Antibody Fv mutants against an acyl carrier protein

Target, an acyl carrier protein from Alphaproteobacteria (possibly one domain of it): MADFQEIVEHIIGHLRKVVPPGTEIAAESRIVGDLGLDSLVVMNFVMALEDDFDVSLTMDSLAKVETVGDLARTLEALTKR
Starting antibody Fv, heavy chain (VH) and light chain (VL): VH: DVQLQESGPSLVKPSQTLSLTCSVTGDSVTSDRWSWIRKFPGNRLEYMGYVSRKGNAYYNPSLKSRISITRDTSKNQYYLDLNSVTTEDTATYYCANWLLSYWGQGTLVTVSA VL: DIVLTQSPATLSVTPGNSVSLSCRASQSVWIRFHWYQQKSHESPRLLIKFASVLESGIPSRFSGSGSGTDFTLSINSVETEDFGMYFCQQADQRPSTFGGGTKLEIK

Structure prediction before any mutation:
Amino acid sequence: MADFQEIVEHIIGHLRKVVPPGTEIAAESRIVGDLGLDSLVVMNFVMALEDDFDVSLTMDSLAKVETVGDLARTLEALTKR
Amino acid sequence: DVQLQESGPSLVKPSQTLSLTCSVTGDSVTSDRWSWIRKFPGNRLEYMGYVSRKGNAYYNPSLKSRISITRDTSKNQYYLDLNSVTTEDTATYYCANWLLSYWGQGTLVTVSA
Amino acid sequence: DIVLTQSPATLSVTPGNSVSLSCRASQSVWIRFHWYQQKSHESPRLLIKFASVLESGIPSRFSGSGSGTDFTLSINSVETEDFGMYFCQQADQRPSTFGGGTKLEIK
């Protein structure tokens, strides 16, 4: 099982593919607000994570996700079930 | 530019396995989820399943014991196998990506004795 | 399974008029909700993704709205090329499902 830091790095790896070069990304970065991503890019990114971790990210799970760290905690919890 | 092309038999006998190939060009079979959808006579669409970016498959429960979706990354293709077909499996079969923004042209498969 | 019920089954319209097509879900669908057009002997074409986002290359006379269980596809000033079948799809819960379709035909 990947730990929290490994999951964060994995998420950042995906985000680097879709943000402008040179954009700083950290666990506290807000996925929509700080990184300039529109909702379509976010939804494709979410799908990639679902496939990588073999989980289903539901509306209820994502409703409380704002930052990269929030998403990593959600993924960590889902992969330990 | 992404293109998908279905290939396989147009006629399959009852109780046999229906096997189709989707050839993907313009994108890698590992960079998206790749789906199979079918359209029955009477315009009913059914989502059959997909193969994920990691190669894991998801199947519609209505087909679960009969369906297999696999891929070959070296050929950039993915496949549908549907076992034990009946005349009720007669449909036009489409391959498509996850968002269903790219579709193949469709292939009609008739199940008949 | 989430059942998608499209209404009306057939909608007759004179070109130049505007129409709305309805899709009602048996359970709440958040955002993975899409609209497709399919003309005779063609593959379906994605029109609206994520309930309200216009797919690239689709005319701006098409729009989508709704949330939860009620979704609408609107076509402002219908053109002759718009006649055909329209399907809704949800991909929020497995298995993904489609509506039964609405036929848009010339009055």

Acyl carrier proteins carry growing acyl chains during fatty acid synthesis. The site studied here ran from target Ser39 to Leu62 and combined two kinds of surface. One was acidic, formed by Glu50, Asp51, Asp52 and Asp54; the other was largely apolar, with Leu40, Val42, Met43, Met47, Met59 and Leu62. In the starting model, VH faced mainly the acidic part: Arg33 formed salt bridges with target Glu50 and Asp51, while Arg53 and Lys54 lay against Asp51 and Asp52. VL covered much of the apolar part through Trp30, Ile31, Phe50 and Val53, and its Arg32 paired with Glu50. Residues are numbered sequentially along each chain, not by an antibody scheme. No laboratory measurements were made; the structures and the effects on binding are all computational predictions. Each mutant was compared with the current lead, which at the outset was the starting antibody.

1. The first mutant carried VL Val53Thr. Predicted binding was essentially unchanged, and the starting antibody remained the current lead. Val53, in CDR-L2, had packed against target Leu40, whereas Thr53 made no steady contact with the target. Elsewhere, VL Arg32 gained a hydrogen bond to the backbone of Leu57, and VL Arg94 gained a salt bridge with Asp54. These polar contacts may have offset the lost apolar one.

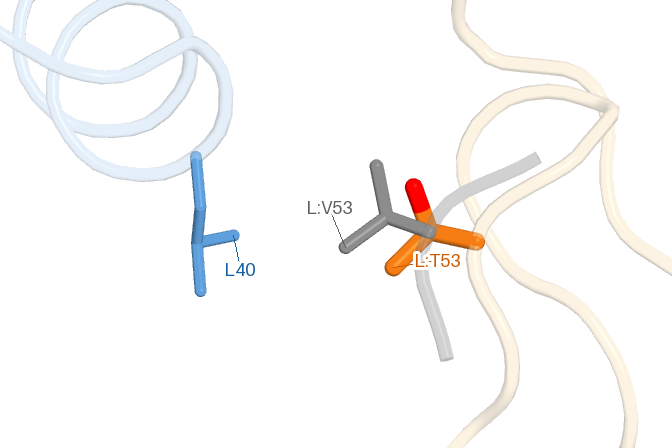
Close-up of VL Val53Thr with target Leu40 in blue, the old side chain in gray and the new one in orange. In every panel, a dashed line is a polar contact in that particular model; the text counts only contacts that most of the models share.

2. The next mutant combined VH Asp32Ser/Ser52Gly/Trp98Phe with VL Trp30Ser. Predicted binding was reduced, and the lead was kept. Before the change, VL Trp30 had packed on target Met59 and Leu62, VH Trp98 on Met47 and VH Ser52 on Asp51, while VH Asp32 made only slight contact with Met47. The mutant's binding pose was not predicted with confidence, so its new contacts cannot be read. All four side chains became smaller, which probably cost contact area, but the mutations were not separated and none can be blamed alone.

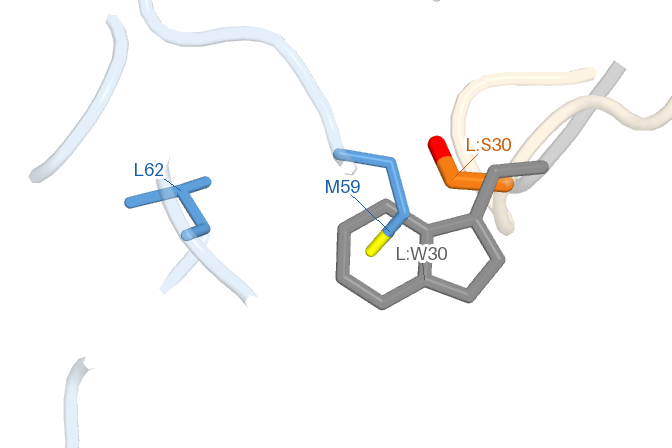
Close-up of VL Trp30Ser with target Met59 and Leu62.

3. VH Arg33Val was paired with VL Phe50Tyr. The modelled interaction became weaker, and the lead again stayed in place. Arg33, in CDR-H1, had packed on target Met47 and Asp51 and formed salt bridges with Glu50 and Asp51. Phe50, in CDR-L2, had packed on Leu40. Neither replacement could be placed reliably. Valine has no charge to offer the two acids, a likely handicap, although the part played by Tyr50 remained unresolved.

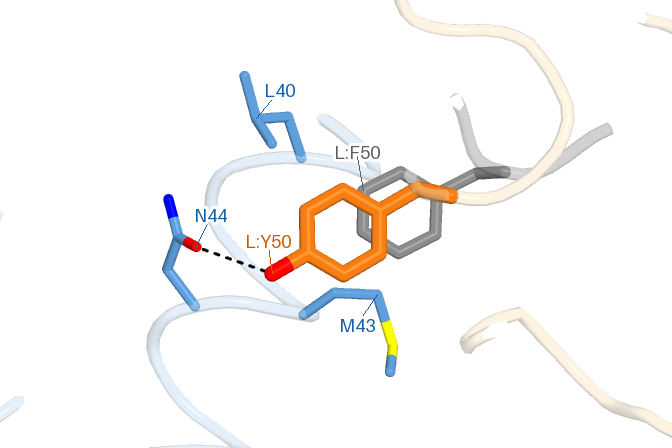
Close-up of VL Phe50Tyr with target Leu40, Met43 and Asn44.

4. VH Tyr58His and VL Phe50Gln were introduced together. This mutant was predicted to improve binding and became the current lead. Tyr58, in CDR-H2, had made no steady contact with the target; His58 formed a hydrogen bond with Asp54. Gln50 packed on target Ser39, Leu40 and Met43, and hydrogen-bonded to Ser39 and to the backbone of Ser39 and Leu40. VL Ser28 gained packing on Met59 and VL Arg94 a hydrogen bond to the backbone of Val55, while VL Val53 lost its contact with Leu40. The added polar contacts may explain the gain, but the two mutations cannot be ranked against each other.

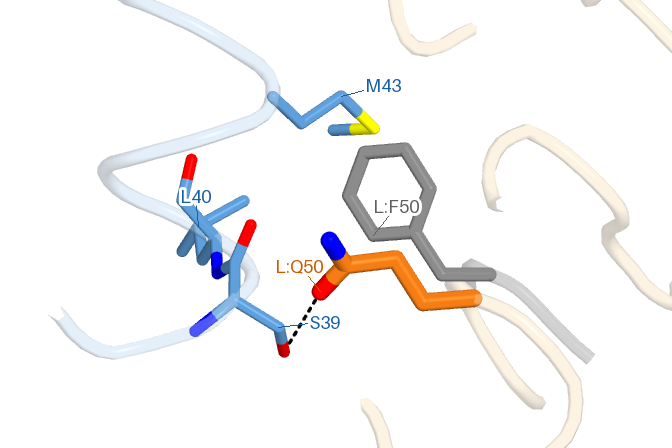
Close-up of VL Phe50Gln with target Ser39, Leu40 and Met43.

5. VH Tyr50Phe was tested alone. It was predicted to be tolerated, with binding about the same, and the lead did not change. Residue 50, in CDR-H2, made no steady contact with the target either as tyrosine or as phenylalanine. The only gain recorded was packing of VL Ile31 on target Ser39. With no target contact to lose at this position, a neutral result was unsurprising.

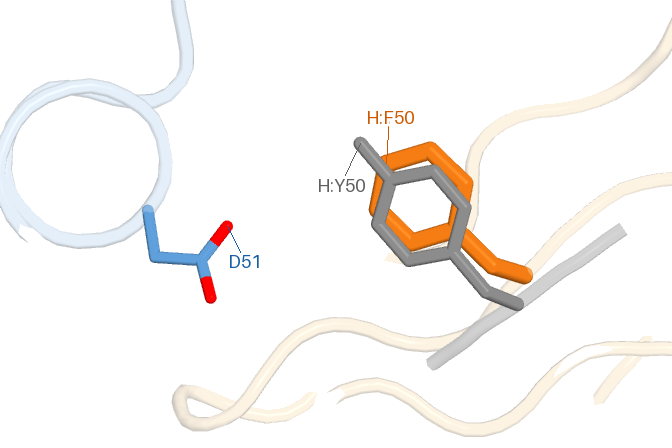
Close-up of VH Tyr50Phe with target Asp51.

6. This mutant joined VH Asp32Asn/Lys54Arg/His58Ser to VL Arg94Asn. The combination was predicted to be strongly damaging, and the lead was retained. Lys54 had packed on target Asp51 and Asp52 and formed a salt bridge with Asp52; His58 had hydrogen-bonded to Asp54; VL Arg94 had hydrogen-bonded to the backbone of Val55 and packed on Ser56. Asp32 had only grazed Met47. No trustworthy pose emerged for the mutant. Arginine keeps the positive charge of Lys54, so loss of charge there cannot be the reason, and the contacts do not show which mutation did the harm.

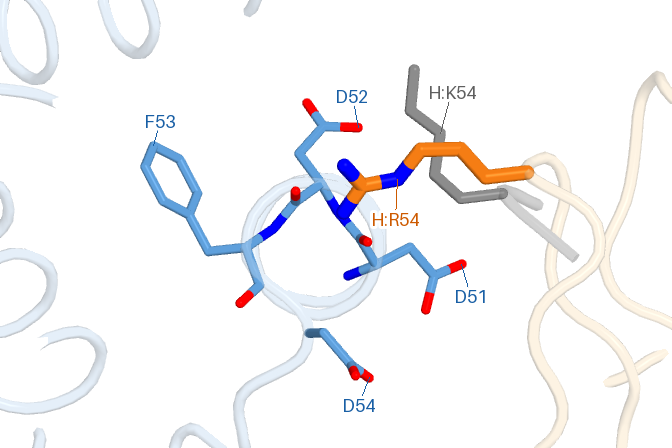
Close-up of VH Lys54Arg, with the mutant laid onto the earlier design's pose, and target Asp51, Asp52, Phe53 and Asp54.

7. VL Gln50Val replaced the glutamine carried by the current lead. Predicted binding was improved, and this mutant took over as the lead. Val50 gave up the hydrogen bonds to Ser39 and to the backbone of Ser39 and Leu40, but still packed on Ser39, Leu40 and Met43. VH Trp98 and VH Leu99 now also packed on Met43, and VL Ile31 on Ser39. A small apolar side chain probably suited the neighbouring leucine and methionine better than a polar one.

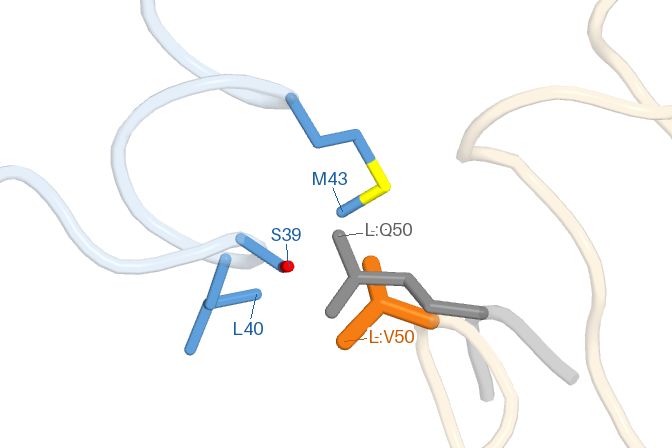
Close-up of VL Gln50Val with target Ser39, Leu40 and Met43.

8. VH Arg33Asn was made on the new lead. It was predicted to impair binding, so the lead was unchanged. Arg33 had packed on target Met47 and Asp51 and held salt bridges with Glu50 and Asp51; Asn33 made only marginal contact with Asp51. VH Lys54 gained a hydrogen bond to the backbone of Asp52, VH Asn56 one to Asp54, and VL Arg32 packing on Met47. Against this, VH Arg53 lost both its packing on Met47 and the hydrogen bond from its own backbone to Asp51, and VH Trp98 lost Met43. Asparagine is shorter and uncharged, which likely explains the weaker result.

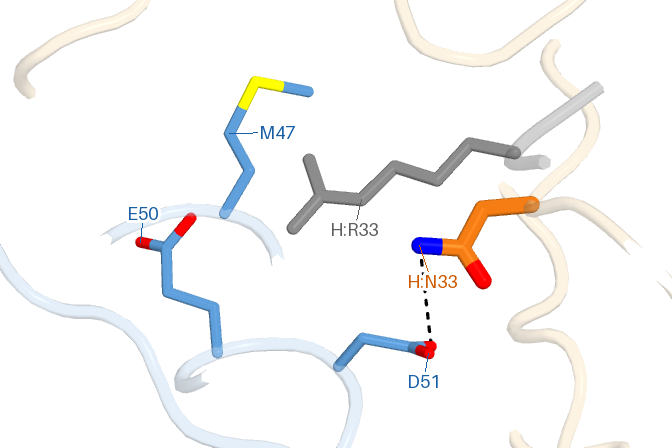
Close-up of VH Arg33Asn with target Met47, Glu50 and Asp51.

9. VL Val50Phe restored the starting residue at this position. The modelled interaction got weaker, and valine was kept. Phe50 still packed on target Leu40 and Met43 but no longer on Ser39. VL Trp30 gained packing on Met43, while VH Trp98 and VH Leu99 lost theirs, and the backbone hydrogen bond from VH Arg53 to Asp51 disappeared. The larger aromatic ring may have displaced neighbours that had shared Met43.

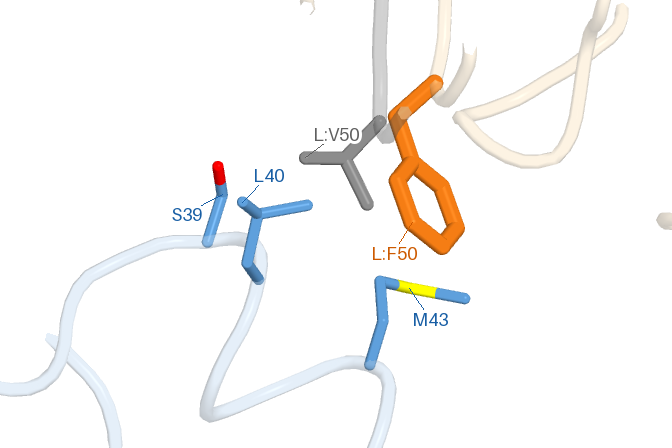
Close-up of VL Val50Phe with target Ser39, Leu40 and Met43.

10. Two VL mutations, Ile31Leu/Asp92Tyr, were combined. Together they were predicted to be damaging, and the lead stood. Ile31, in CDR-L1, had packed on target Ser39, Val42 and Met43; Leu31 touched the same residues only lightly. Asp92, in CDR-L3, had made slight contact with Thr58, whereas Tyr92 packed on Thr58 and Met59 and hydrogen-bonded to the backbone of Met59. VL Arg32 lost its hydrogen bond to the backbone of Leu57, and VL Val50 its packing on Ser39. The contacts gained by Tyr92 evidently did not compensate, but the separate effects remain unknown.

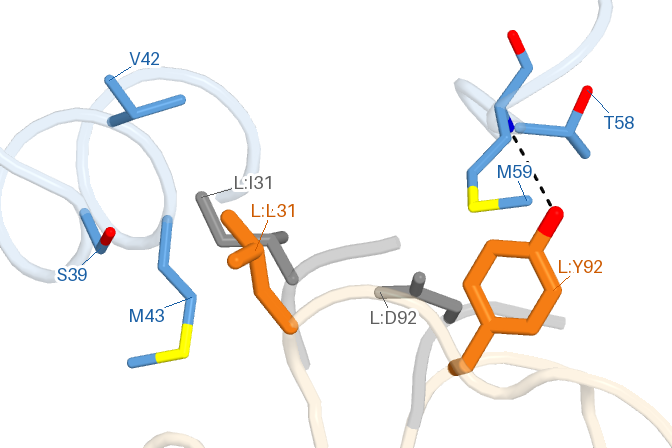
Close-up of VL Ile31Leu/Asp92Tyr with target Ser39, Val42, Met43, Thr58 and Met59.

11. VH Arg33Lys was tested as a single mutation. Predicted binding was greatly reduced, and Arg33 was retained. The arginine had packed on target Met47 and Asp51 and bridged Glu50 and Asp51; with lysine, no dependable pose was obtained. Lysine is also positively charged, so charge alone appears insufficient here. Arginine's larger, flat charged group, able to form several hydrogen bonds, may matter as well.

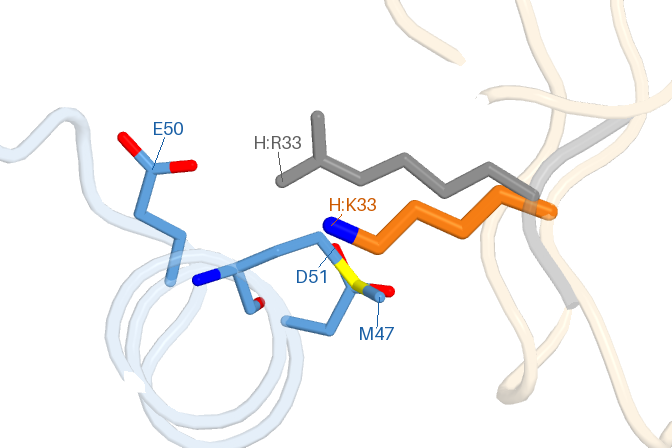
Close-up of VH Arg33Lys, with the mutant laid onto the earlier design's pose, and target Met47, Glu50 and Asp51.

12. VH Trp98Arg changed the centre of CDR-H3. It was predicted to be advantageous and became the current lead. Trp98 had packed on target Met43 and Met47; Arg98 kept the contact with Met47 and added a hydrogen bond to Asn44. VH Arg33 gained a hydrogen bond to the backbone of Met47, and VL Arg32 packed on Met47. VH Arg53 lost its packing on Met47 and its backbone hydrogen bond to Asp51. Another positive charge near the acidic surface probably helped.

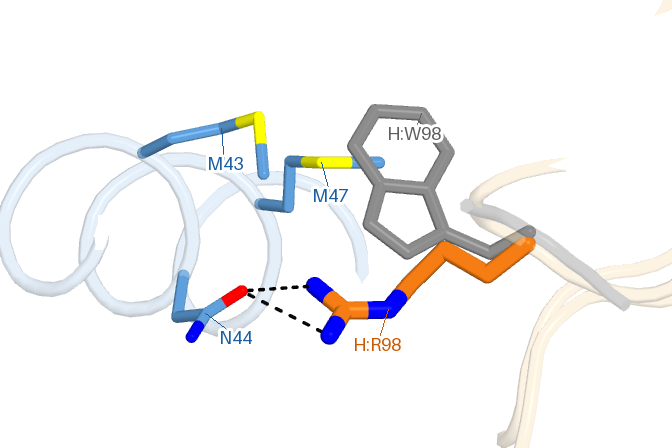
Close-up of VH Trp98Arg with target Met43, Asn44 and Met47.

13. VH Arg33Asn was repeated, now alongside Arg98. Predicted binding was again reduced, and the lead held. Arg33 had bridged target Glu50 and Asp51, packed on Met47 and Asp51, and hydrogen-bonded to the backbone of Met47; Asn33 kept only a hydrogen bond to Asp51. VH Arg53 packed on Asp51, and VH Lys54 and Asn56 gained hydrogen bonds to the backbone of Asp52 and to Asp54. However, Arg53 lost its hydrogen bond to the backbone of Ala48, Arg98 its bond to Asn44, and VH Leu99 its packing on Met43. Arg98 apparently could not replace the charge lost at position 33.

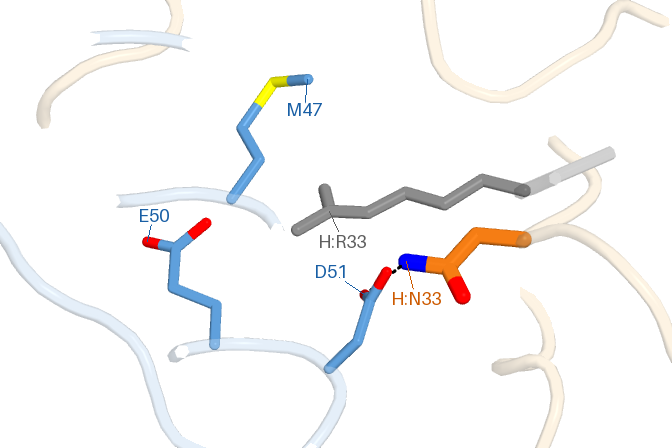
Close-up of VH Arg33Asn, in the lead carrying Arg98, with target Met47, Glu50 and Asp51.

14. VH Arg33Met/Arg53Ser/Asn56Leu was combined with VL Arg32Trp. This mutant was predicted to be severely damaging and was not carried forward. Arg33 had made the contacts just described; Arg53 had formed salt bridges with target Asp51 and Asp52 and a hydrogen bond to the backbone of Ala48; Asn56 had packed on Asp54. VL Arg32 had bridged Glu50, packed on Met43 and Met47, and hydrogen-bonded to the backbone of Leu57. The mutant's pose was too uncertain to interpret. Removing three positive charges facing an acidic surface offers a plausible reason, though not a division of blame.

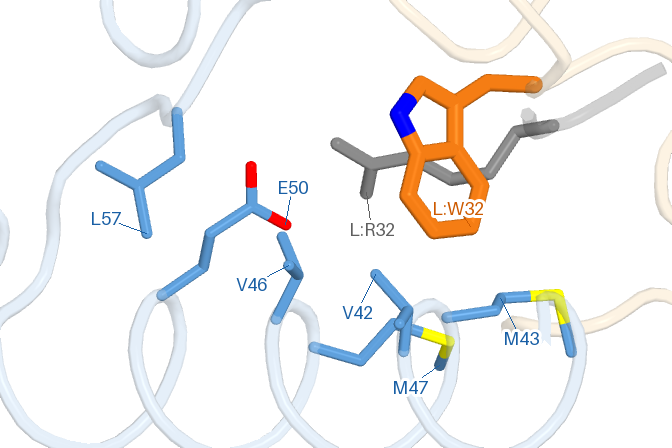
Close-up of VL Arg32Trp with target Val42, Met43, Val46, Met47, Glu50 and Leu57.

15. VH Arg53Lys/His58Tyr was joined to VL Ser28Tyr/Arg94Ile. Predicted binding was improved, and the mutant became the current lead. Lys53 kept a salt bridge with target Asp51 but not the one with Asp52, and Tyr58, the starting residue, hydrogen-bonded to the backbone of Asp54. Tyr28 packed firmly on Met59, which Ser28 had scarcely reached, and Ile94 packed on Thr58 where Arg94 had packed on Ser56. VH Tyr50 and Ser52 gained hydrogen bonds to Ser56 and Asp54. VH Arg33 gained one to the backbone of Val55 but lost its contacts with Met47 and its salt bridge with Glu50. The broader set of contacts may account for the gain, which belongs to the four mutations jointly.

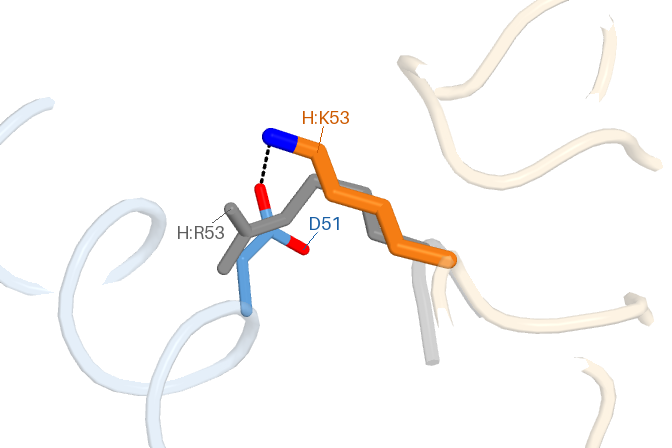
Close-up of VH Arg53Lys, with the old binder laid onto the new pose, and target Asp51.

The mutant from trial 15 was the overall best, and its predicted binding was far better than that of the starting antibody.
Final antibody Fv, VH and VL: VH: DVQLQESGPSLVKPSQTLSLTCSVTGDSVTSDRWSWIRKFPGNRLEYMGYVSKKGNAYYNPSLKSRISITRDTSKNQYYLDLNSVTTEDTATYYCANRLLSYWGQGTLVTVSA VL: DIVLTQSPATLSVTPGNSVSLSCRASQYVWIRFHWYQQKSHESPRLLIKVASVLESGIPSRFSGSGSGTDFTLSINSVETEDFGMYFCQQADQIPSTFGGGTKLEIK

It differed from the start by VH Arg53Lys/Trp98Arg and VL Ser28Tyr/Phe50Val/Arg94Ile. In its confidently modelled interface, VH Arg98 formed salt bridges with target Glu50 and Asp51, and VH Arg33 retained its bridge to Asp51.

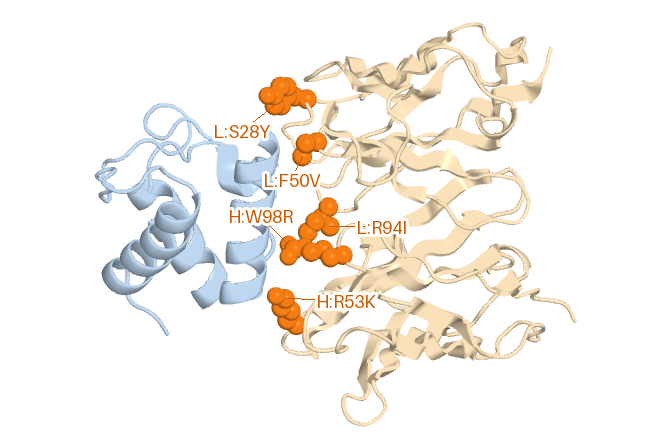
The whole final complex, with the target pale blue, the binder pale orange, and the side chains that differ from the start shown as orange spheres.

Taken together, the predictions favored a binder that set positive charge against Glu50, Asp51 and Asp52 and apolar side chains against Leu40, Met43 and Met59. The clearest requirement was arginine at VH 33: asparagine was worse in two different leads and lysine far worse, while valine and methionine appeared only in losing combinations. At VH 98, arginine was preferred to tryptophan. VL 50 favored small, apolar valine over both glutamine and phenylalanine. Support was weaker for VH Lys53, VL Tyr28 and VL Ile94, which were tested only as a group, and for keeping VL Trp30, Ile31 and Arg32, which were replaced only in combinations. VL Val53 tolerated threonine in the starting antibody, and VH Tyr50 tolerated phenylalanine before it had gained its contact with Ser56; neither was retested in the final design. The predictions advise against removing positive charge from the acidic surface, against assuming that lysine can stand in for arginine at VH 33, and against a bulky ring at VL 50.